Target, a DUF3908 family protein from Bacillus: MEEFKNYFGMYNIFNETHFYYSKLESLFDEFIKENEIKLVYSKKPFDPENAEHYFFLESGELVVVKIEGEHNTIEFSDSKIVGKKLEYSGVRKASLTITFENGREIEFNSADCNEAHEVRYVELIKNMYKTV

Starting antibody Fv, heavy-chain and light-chain variable domains: VH: QVQLVQSGAEVKKPGASVKVSCKASGYTYTGYVIHWVRQAPGQGLEWMGRIVFDDGDTKYAPRLQDRVTMTRDTSTSTVYMELSSLRSEDTAVYYCASNYGIEAYWGQGTTVTVSS VL: DVVMTQSPLSLPVTLGQPASISCKSSQSLQNSYGNNYLNWFQQRPGQSPRRLIYQGEFRSPGVPDRFSGSGSGTDFTLKISRVEAEDVGVYYCLQDYTEPLLFGQGTRLEIK

Folding the sequences together gives this model.
């Protein structure tokens, strides 16, 4: 939770996380509060219409929160991770594909945020590979 | 696409008040924050305060807090900045500014001239 | 309150040469997680300001890569690797760590 708040900032002007991030935090208090969050990863975190937040829980569950303007989707999955493939090149490019027991695949890419955050996202992806 | 459109130029006498509007469009949520920043001729930028559109919560710069009031009209998506007890030093261009995602948006500016 | 100091206040630069602008705060703008609440804005003549850099180092969308931000805590730098004619204007740093928000005095960049 603190990493999520830190990642976007809370209500600061000009770099402020917008209202929907605060509403998302409130949704966590309601729906995820009982679980410990192991790792957070976001795709398009600064896009208020298309953000996707991936919460890997200590329980082994995955929670995916999708933001579509004021419409939100929360999806829980208890499917086990059965494979992971990390590819990386230099300091700006990395891709992690996670394969789940139910056949689902999710790709995490250093381009998932924007050009300014590619180096930081490579580190996030490498950490995810080590942690999940 | 977010757009901030401000009211037109104002000419006022010392001691009067001015109320500048900023109409916001293009937000997909109502919790956005509108900041007011002014710039006297040939001078730098001065933050005046901000209002949260959703609940009307305000914070003002300490130097101005006794003269500035910010309000909003939810039916028109418009924010107002009112500055009272005008002085010649209040002659400036007044901007509203806000974020949407990571992008910063500014109004076109409203020139307020205070002269006797 | 936080005091923001920019230097230089006037910066004449030859086209194609680098430029560097310093911004210093009277107290740290870095939170306990290492985020720096420092922004750089550009104001071209006759225009509203636009944000170039947020969180001390990240370019806003659409900002050319010749602009870069660096520094942490109390000392921050904006660099332009090769100044172009369109870069003429005034550059401001802004702290958004705490309210009231405070701009630096501005640095006027001119082509000599």
């Amino acid at each position: 939770m603190e990493e999520f708040k830190n990642y976007f900032g809370m209500y600061n002007i000009f770099n402020e996380t917008h209202f929907y991030y605060s509403k998302l935090e409130s949704l966590f208090d309601e729906f995820i509060k009982e679980n410990e969050i192991k790792l957070v990863y976001s795709k398009k975190p600064f896009d208020p219409e298309n953000a996707e937040h991936y919460f890997f829980l200590e329980s082994g569950e995955l929670v995916v929160v999708k933001i579509e303007g004021e419409h939100n989707t929360i999806e829980f999955s208890d499917s086990k991770i059965v494979g992971k493939k990390l590819e990386y090149s230099g300091v700006r490019k990395a891709s992690l594909t996670i394969t789940f027991e139910n056949g689902r695949e999710i790709e995490f890419n250093s381009a998932d945020c924007n050009e300014a955050h590619e180096v930081r996202y490579v580190e996030l992806i490498k950490n995810m590979y080590k942690t999940v | 696409q977010v757009q901030l459109v401000q009211s037109g130029a104002e000419v006022k006498k010392p001691g009067a008040s001015v109320k500048v509007s900023c109409k916001a469009s293009g937000y997909t949520y109502t919790g956005y924050v509108i900041h007011w920043v002014r710039q006297a001729p040939g001078q730098g930028l001065e933050w005046m305060g901000r209002i949260v559109f959703d609940d009307g919560d305000t914070k003002y710069a300490p130097r101005l807090q006794d003269r500035v009031t910010m309000t909003r009209d939810t039916s028109t998506s418009t924010v107002y900045m009112e500055l009272s007890s005008l002085r010649s030093e209040d002659t400036a261009v007044y901007y509203c500014a806000s974020n949407y995602g990571i992008e910063a948006y500014w109004g076109q500016g409203t020139t307020v001239t205070v002269s006797s | 309150d936080v005091v923001m100091t920019q230097s230089p206040l006037s910066l004449p630069v030859t086209l194609g040469q680098p430029a560097s602008i310093s911004c210093k705060s009277s107290q740290s703008l870095q939170n306990s997680y290492g985020n720096n609440y420092l922004n750089w804005f550009q104001q071209r003549p006759g225009q509203s300001p636009r944000r170039l850099i947020y969180q001390g180092e990240f370019r806003s969308p659409g900002v050319p890569d010749r602009f870069s931000g660096s520094g942490s805590g109390t000392d921050f730098t904006l660099k332009i690797s090769r100044v172009e004619a369109e870069d003429v204007g005034v550059y401001y740093c802004l702290q958004d760590y705490t309210e009231p928000l405070l701009f630096g005095q501005g640095t006027r960049l001119e082509i000599k």

The site spanned helices and loops. Target Phe14 lay between the antibody chains, against heavy-chain His35 and Asn99 and light-chain Phe41 and Leu94. The heavy chain also reached target Glu16, Phe46, Pro48 and Glu49, while the light chain reached target Asn6, Ala116 and His117. Numbering was sequential along each chain, not by an antibody scheme. All structures and binding outcomes were computer predictions, not measurements. Each step was compared with the baseline, the best design up to that point.

Step 1 changed heavy-chain Thr28 to Arg and light-chain Asn35 to Lys. The threonine had rested against target Glu49, and the asparagine had hydrogen-bonded to target Asn6. Predicted binding was reduced, and the starting design was kept. The complex could not be modelled reliably, leaving no evidence that arginine paired with the nearby glutamate.

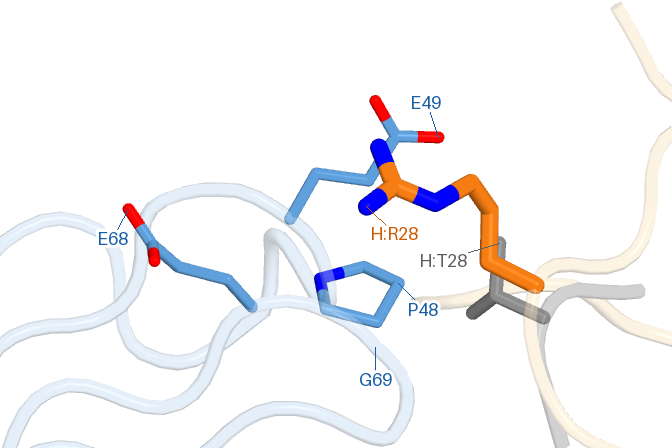
Heavy-chain Thr28 to Arg near target Pro48 and Glu49, with the old side chain gray, the new one orange and target residues blue. Here and below, any dashes link polar atoms that lie close in one sampled model; the text counts only contacts that most of the models share.

Step 2 combined light-chain Asn35 to Gln with light-chain Leu94 to Phe, at positions touching target Asn6 and Phe14, respectively. The variant scored below the baseline and was dropped. Its placement was uncertain, although crowding by either larger side chain was plausible.

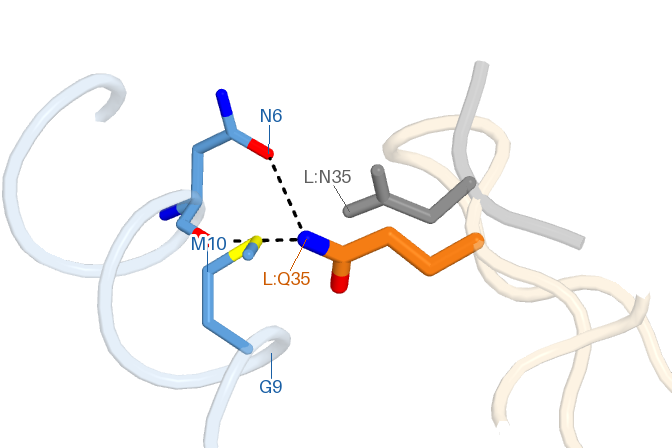
Light-chain Asn35 to Gln near target Asn6, Gly9 and Met10.

Step 3 mutated light-chain Asn39, which had no stable contact, to Thr, and light-chain Phe58, which lay against target Ala116 and His117, also to Thr. Computed binding went down sharply, and neither was kept. No dependable structure emerged, but threonine may have been too small to cover the surface beneath the ring.

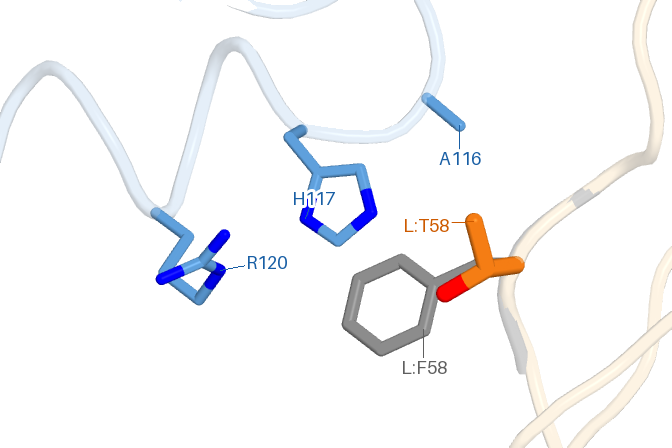
Light-chain Phe58 to Thr, overlaid on the baseline pose, near target Ala116, His117 and Arg120.

Step 4 introduced heavy-chain Thr28 to Tyr, beside target Glu49, and heavy-chain Asn99 to Asp, where the amide had touched target Phe14 and Glu16. The pair badly underperformed in silico and was discarded. The geometry was unresolved, though a new negative charge near target Glu16 could have been repulsive.

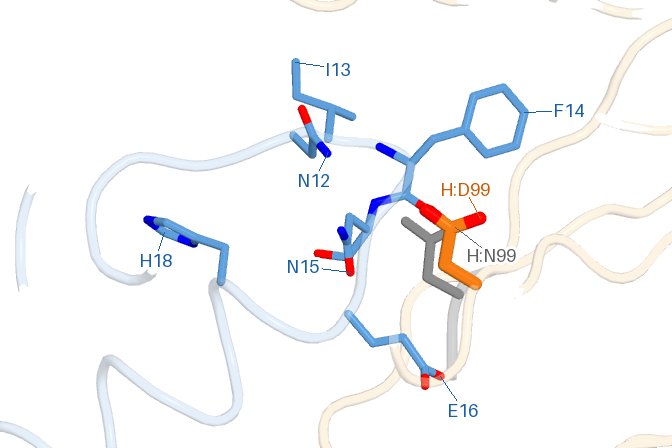
Heavy-chain Asn99 to Asp near target Phe14 and Glu16.

Step 5 changed heavy-chain Ile102 to Leu and heavy-chain Ala104 to Leu, both in CDR-H3. The isoleucine had contacted target Phe46, while the alanine had no consistent partner. Predicted binding was improved, and both mutations entered the baseline. Heavy-chain Leu102 kept the contact with target Phe46, and heavy-chain Leu104 now reached target Phe14. Fuller burial of that ring was the likely benefit, although the mutations were not tested separately.

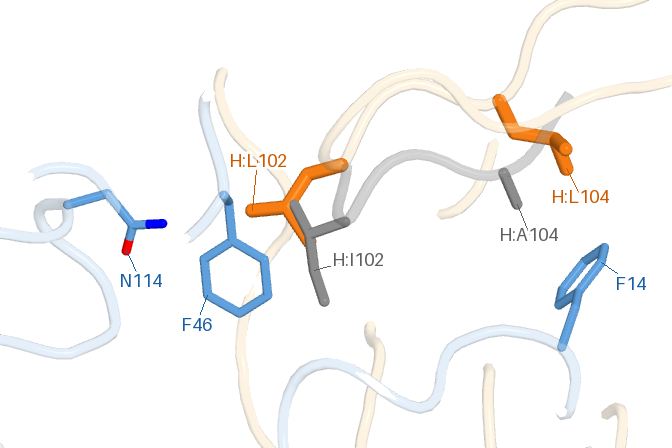
Heavy-chain Ile102 to Leu and Ala104 to Leu near target Phe14, Phe46 and Asn114.

Step 6 paired heavy-chain Asn99 to Tyr with light-chain Tyr97 to Ser. In this baseline the asparagine hydrogen-bonded to target Glu16, and the light-chain tyrosine grazed target Asn15. The variant scored far below the baseline and was rejected. The serine remained peripheral, while the new tyrosine pressed against target Phe14 and Glu16 without the hydrogen bond, suggesting that bulk could not replace that polar interaction.

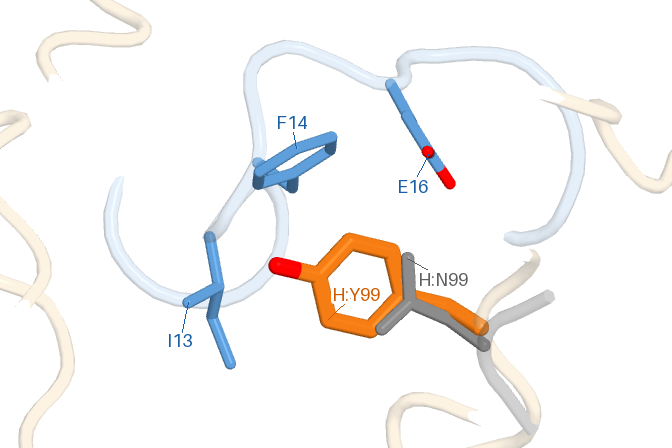
Heavy-chain Asn99 to Tyr near target Ile13, Phe14 and Glu16.

Step 7 changed heavy-chain Gly101 to Tyr and light-chain Tyr33 to Ser. The glycine had skimmed target Tyr20, Phe46 and Pro48, and the light-chain ring had leaned on target Asn6. Computed binding fell steeply, so the baseline stood. The new tyrosine packed against the glycine's neighbours, the serine hydrogen-bonded to target Asn6, and light-chain Arg51 met target Ile13. However, heavy-chain Thr28 and Tyr100 both lost target Glu49, perhaps because the added ring displaced CDR-H3.

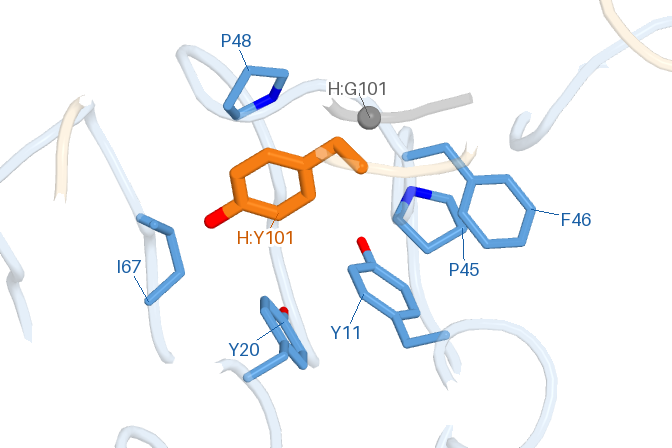
Heavy-chain Gly101 to Tyr near target Tyr20, Phe46 and Pro48.

Step 8 tested heavy-chain Gly101 to Leu, at the same lightly touched patch, with light-chain Leu94 to Arg, beside target Phe14. The pair was expected to hurt binding greatly and was not retained. Without a trustworthy structure the cause stayed open; crowding at the glycine and a charge buried beside the target ring were both candidates.

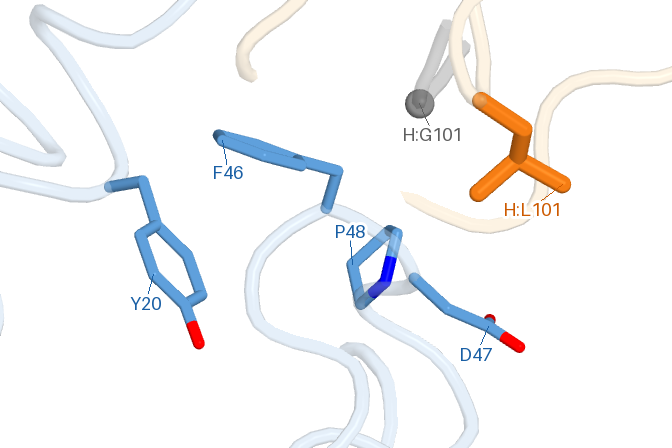
Heavy-chain Gly101 to Leu near target Tyr20, Phe46 and Pro48.

Step 9 combined heavy-chain Arg50 to Trp with light-chain Phe58 to Leu. The arginine had no persistent contact, whereas the phenylalanine covered target Met10, Ala116 and His117. Predicted binding was strongly reduced, and the baseline remained. The binding mode was uncertain. Loss of the flat light-chain ring may have mattered, as in step 3, but so may the bulky tryptophan.

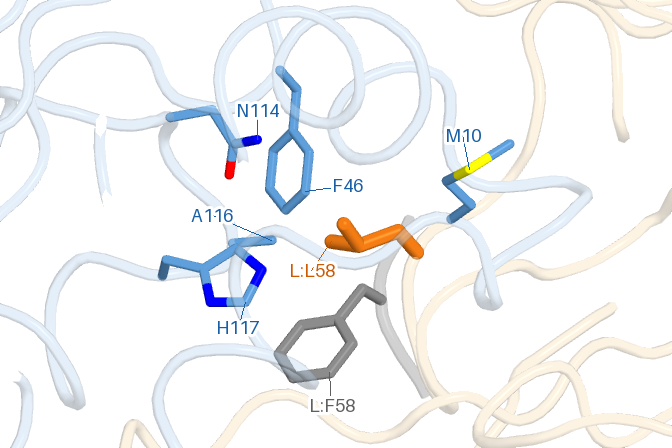
Light-chain Phe58 to Leu near target Met10, Ala116 and His117.

Step 10 changed heavy-chain Gly31 to Asp in CDR-H1 and light-chain Gly56 to Ala in CDR-L2. Neither glycine had engaged the target consistently. The variant outperformed the baseline in silico and replaced it. The aspartate formed a salt bridge with target Lys23, the alanine gained no partner, and heavy-chain Tyr100 lost its packing against target Glu49. The charge pair was a plausible source of the gain, though alanine might also have stiffened its loop.

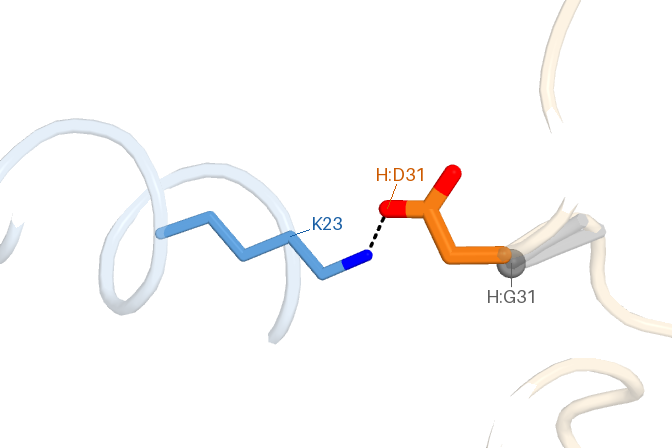
Heavy-chain Gly31 to Asp near target Lys23.

Step 11 introduced light-chain Tyr33 to Asn and light-chain Leu101 to Gln, replacing side chains that touched target Asn6 and Phe14, respectively. Computed binding went down markedly, and both were dropped. The asparagine hydrogen-bonded to target Asn6, but the glutamine contacted target Asn15 instead of Phe14, and light-chain contacts with target Met10 and Phe46 were lost. The polar replacements apparently did not repay the lost hydrophobic packing.

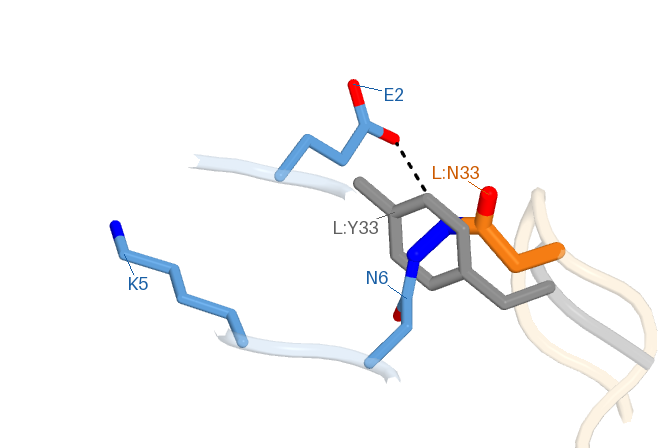
Light-chain Tyr33 to Asn near target Glu2, Lys5 and Asn6.

Step 12 changed heavy-chain Asp31, the partner of target Lys23, to Glu, and light-chain Tyr54 to Val. This framework tyrosine had contacted target Ile13 and Phe46 and hydrogen-bonded to target His117. The variant scored far below the baseline and was set aside. No reliable complex was obtained. Glutamate preserved the charge whereas valine lacked both ring and hydroxyl, making valine the likelier, though unproven, cause.

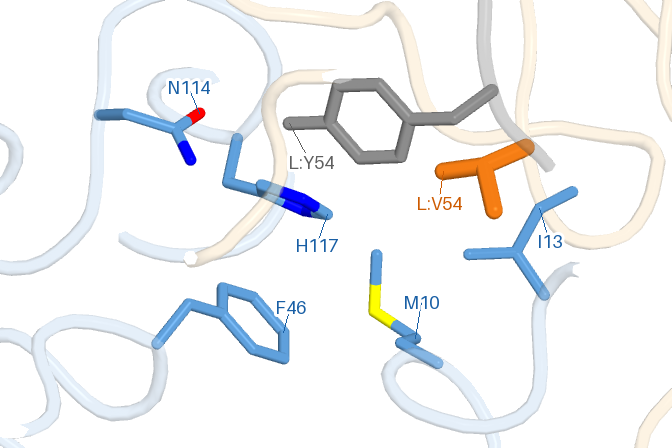
Light-chain Tyr54 to Val near target Ile13, Phe46 and His117.

Step 13 paired heavy-chain Gly101 to Phe with light-chain Leu101 to Phe. The glycine had brushed target Phe46 and Pro48, and the leucine had flanked target Phe14. The design underperformed severely in silico and was discarded. Its orientation was poorly defined; either ring may have exceeded the available space.

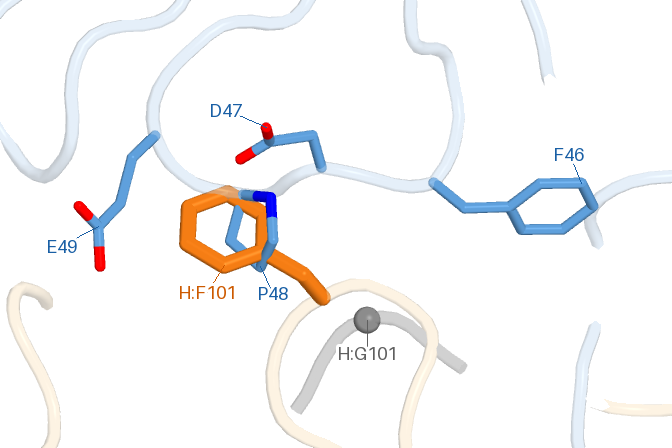
Heavy-chain Gly101 to Phe, overlaid on the baseline pose, near target Phe46 and Pro48.

Step 14 changed light-chain Ser60 to Ala and light-chain Thr98 to Asn. The serine had no regular contact, and the threonine only grazed target Asn15. Computed binding went up, and the variant became the baseline. Contacts at both positions were unchanged and did not explain the gain. Elsewhere, heavy-chain Tyr100 regained its packing against target Glu49, and light-chain Tyr33 hydrogen-bonded to target Glu2 and touched target Lys5, possibly through small loop adjustments.

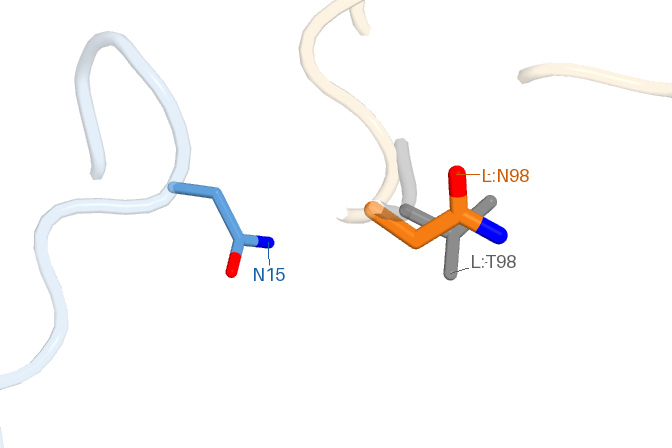
Light-chain Thr98 to Asn near target Asn15.

Step 15 combined heavy-chain Val33 to Ile with heavy-chain Leu104 to Ser, at residues contacting target Glu16 and Phe14, respectively. Predicted binding was greatly reduced, and neither was kept. Isoleucine preserved its contact, but serine no longer reached target Phe14, and new light-chain contacts with target Asn12 evidently did not compensate. As in step 5, this suggested that heavy-chain Leu104 helped bury the ring.

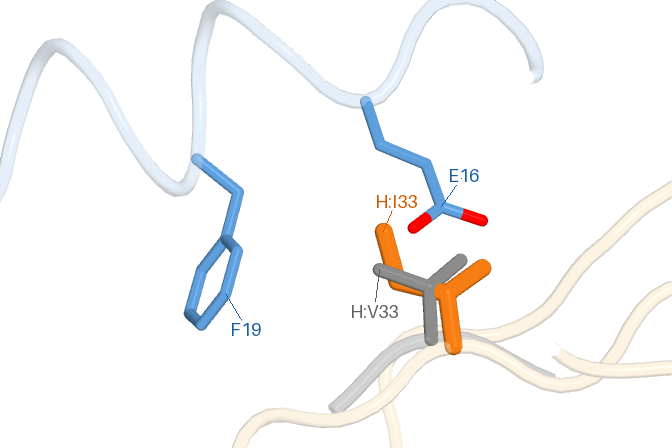
Heavy-chain Val33 to Ile near target Glu16 and Phe19.

Step 16 changed heavy-chain Asn99 to Asp and light-chain Leu101 to Tyr. Both had touched target Phe14, and the asparagine had hydrogen-bonded to target Glu16. The variant scored far below the baseline and was rejected. The tyrosine hydrogen-bonded to target Glu16 and the backbone of target Phe14, but the aspartate left both for target Asn12 and Ile13. That shift fitted the charge repulsion proposed in step 4.

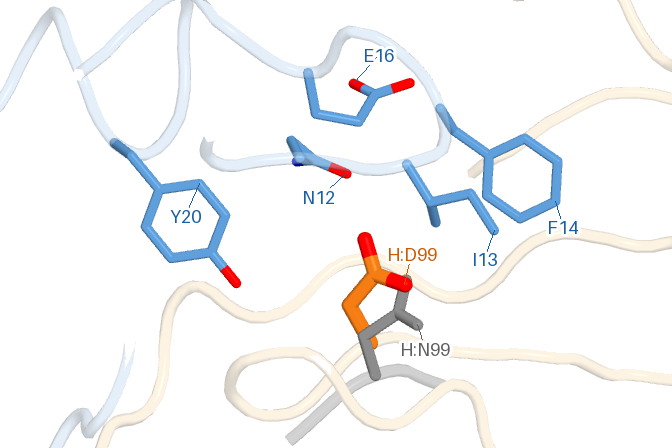
Heavy-chain Asn99 to Asp near target Asn12, Ile13, Phe14 and Glu16.

The best design came from step 14, and its predicted binding was far above that of the start. It carried heavy-chain Gly31 to Asp, Ile102 to Leu and Ala104 to Leu, with light-chain Gly56 to Ala, Ser60 to Ala and Thr98 to Asn. Its interface was modelled with confidence.

Final design: VH: QVQLVQSGAEVKKPGASVKVSCKASGYTYTDYVIHWVRQAPGQGLEWMGRIVFDDGDTKYAPRLQDRVTMTRDTSTSTVYMELSSLRSEDTAVYYCASNYGLELYWGQGTTVTVSS VL: DVVMTQSPLSLPVTLGQPASISCKSSQSLQNSYGNNYLNWFQQRPGQSPRRLIYQAEFRAPGVPDRFSGSGSGTDFTLKISRVEAEDVGVYYCLQDYNEPLLFGQGTRLEIK

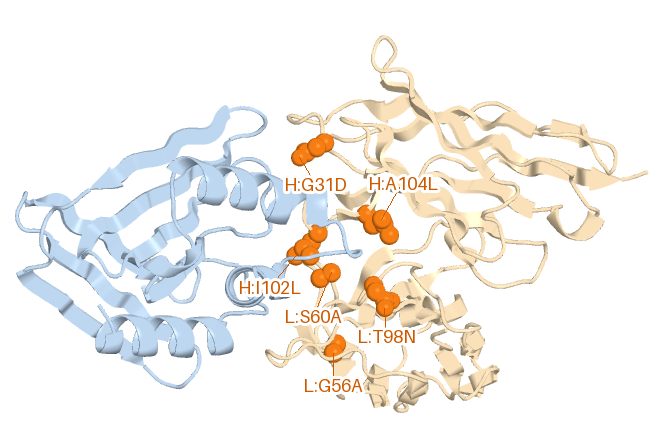
The final complex, with the target pale blue, the binder pale orange and side chains differing from the start as orange spheres.

Because mutations came in pairs, preferences at single positions remained inferences. The predictions favored a hydrophobic enclosure for target Phe14, built from heavy-chain Leu104 and light-chain Phe41, Leu94 and Leu101, with heavy-chain Leu102 against target Ile13 and Phe46. They favored hydrogen-bonding partners for target Glu16 at heavy-chain His35 and Asn99, and tyrosine at heavy-chain position 100 for target Glu49. Aromatic rings were preferred at light-chain Tyr33, near target Asn6, and at light-chain Tyr54 and Phe58, near target His117. Heavy-chain Asp31 appeared useful opposite target Lys23, although that salt bridge was not among the final model's contacts. The predictions disfavored bulk at heavy-chain Gly101, an acid or a large ring at heavy-chain Asn99, removal of those light-chain aromatics, and polar, charged or aromatic replacements for the leucines around target Phe14.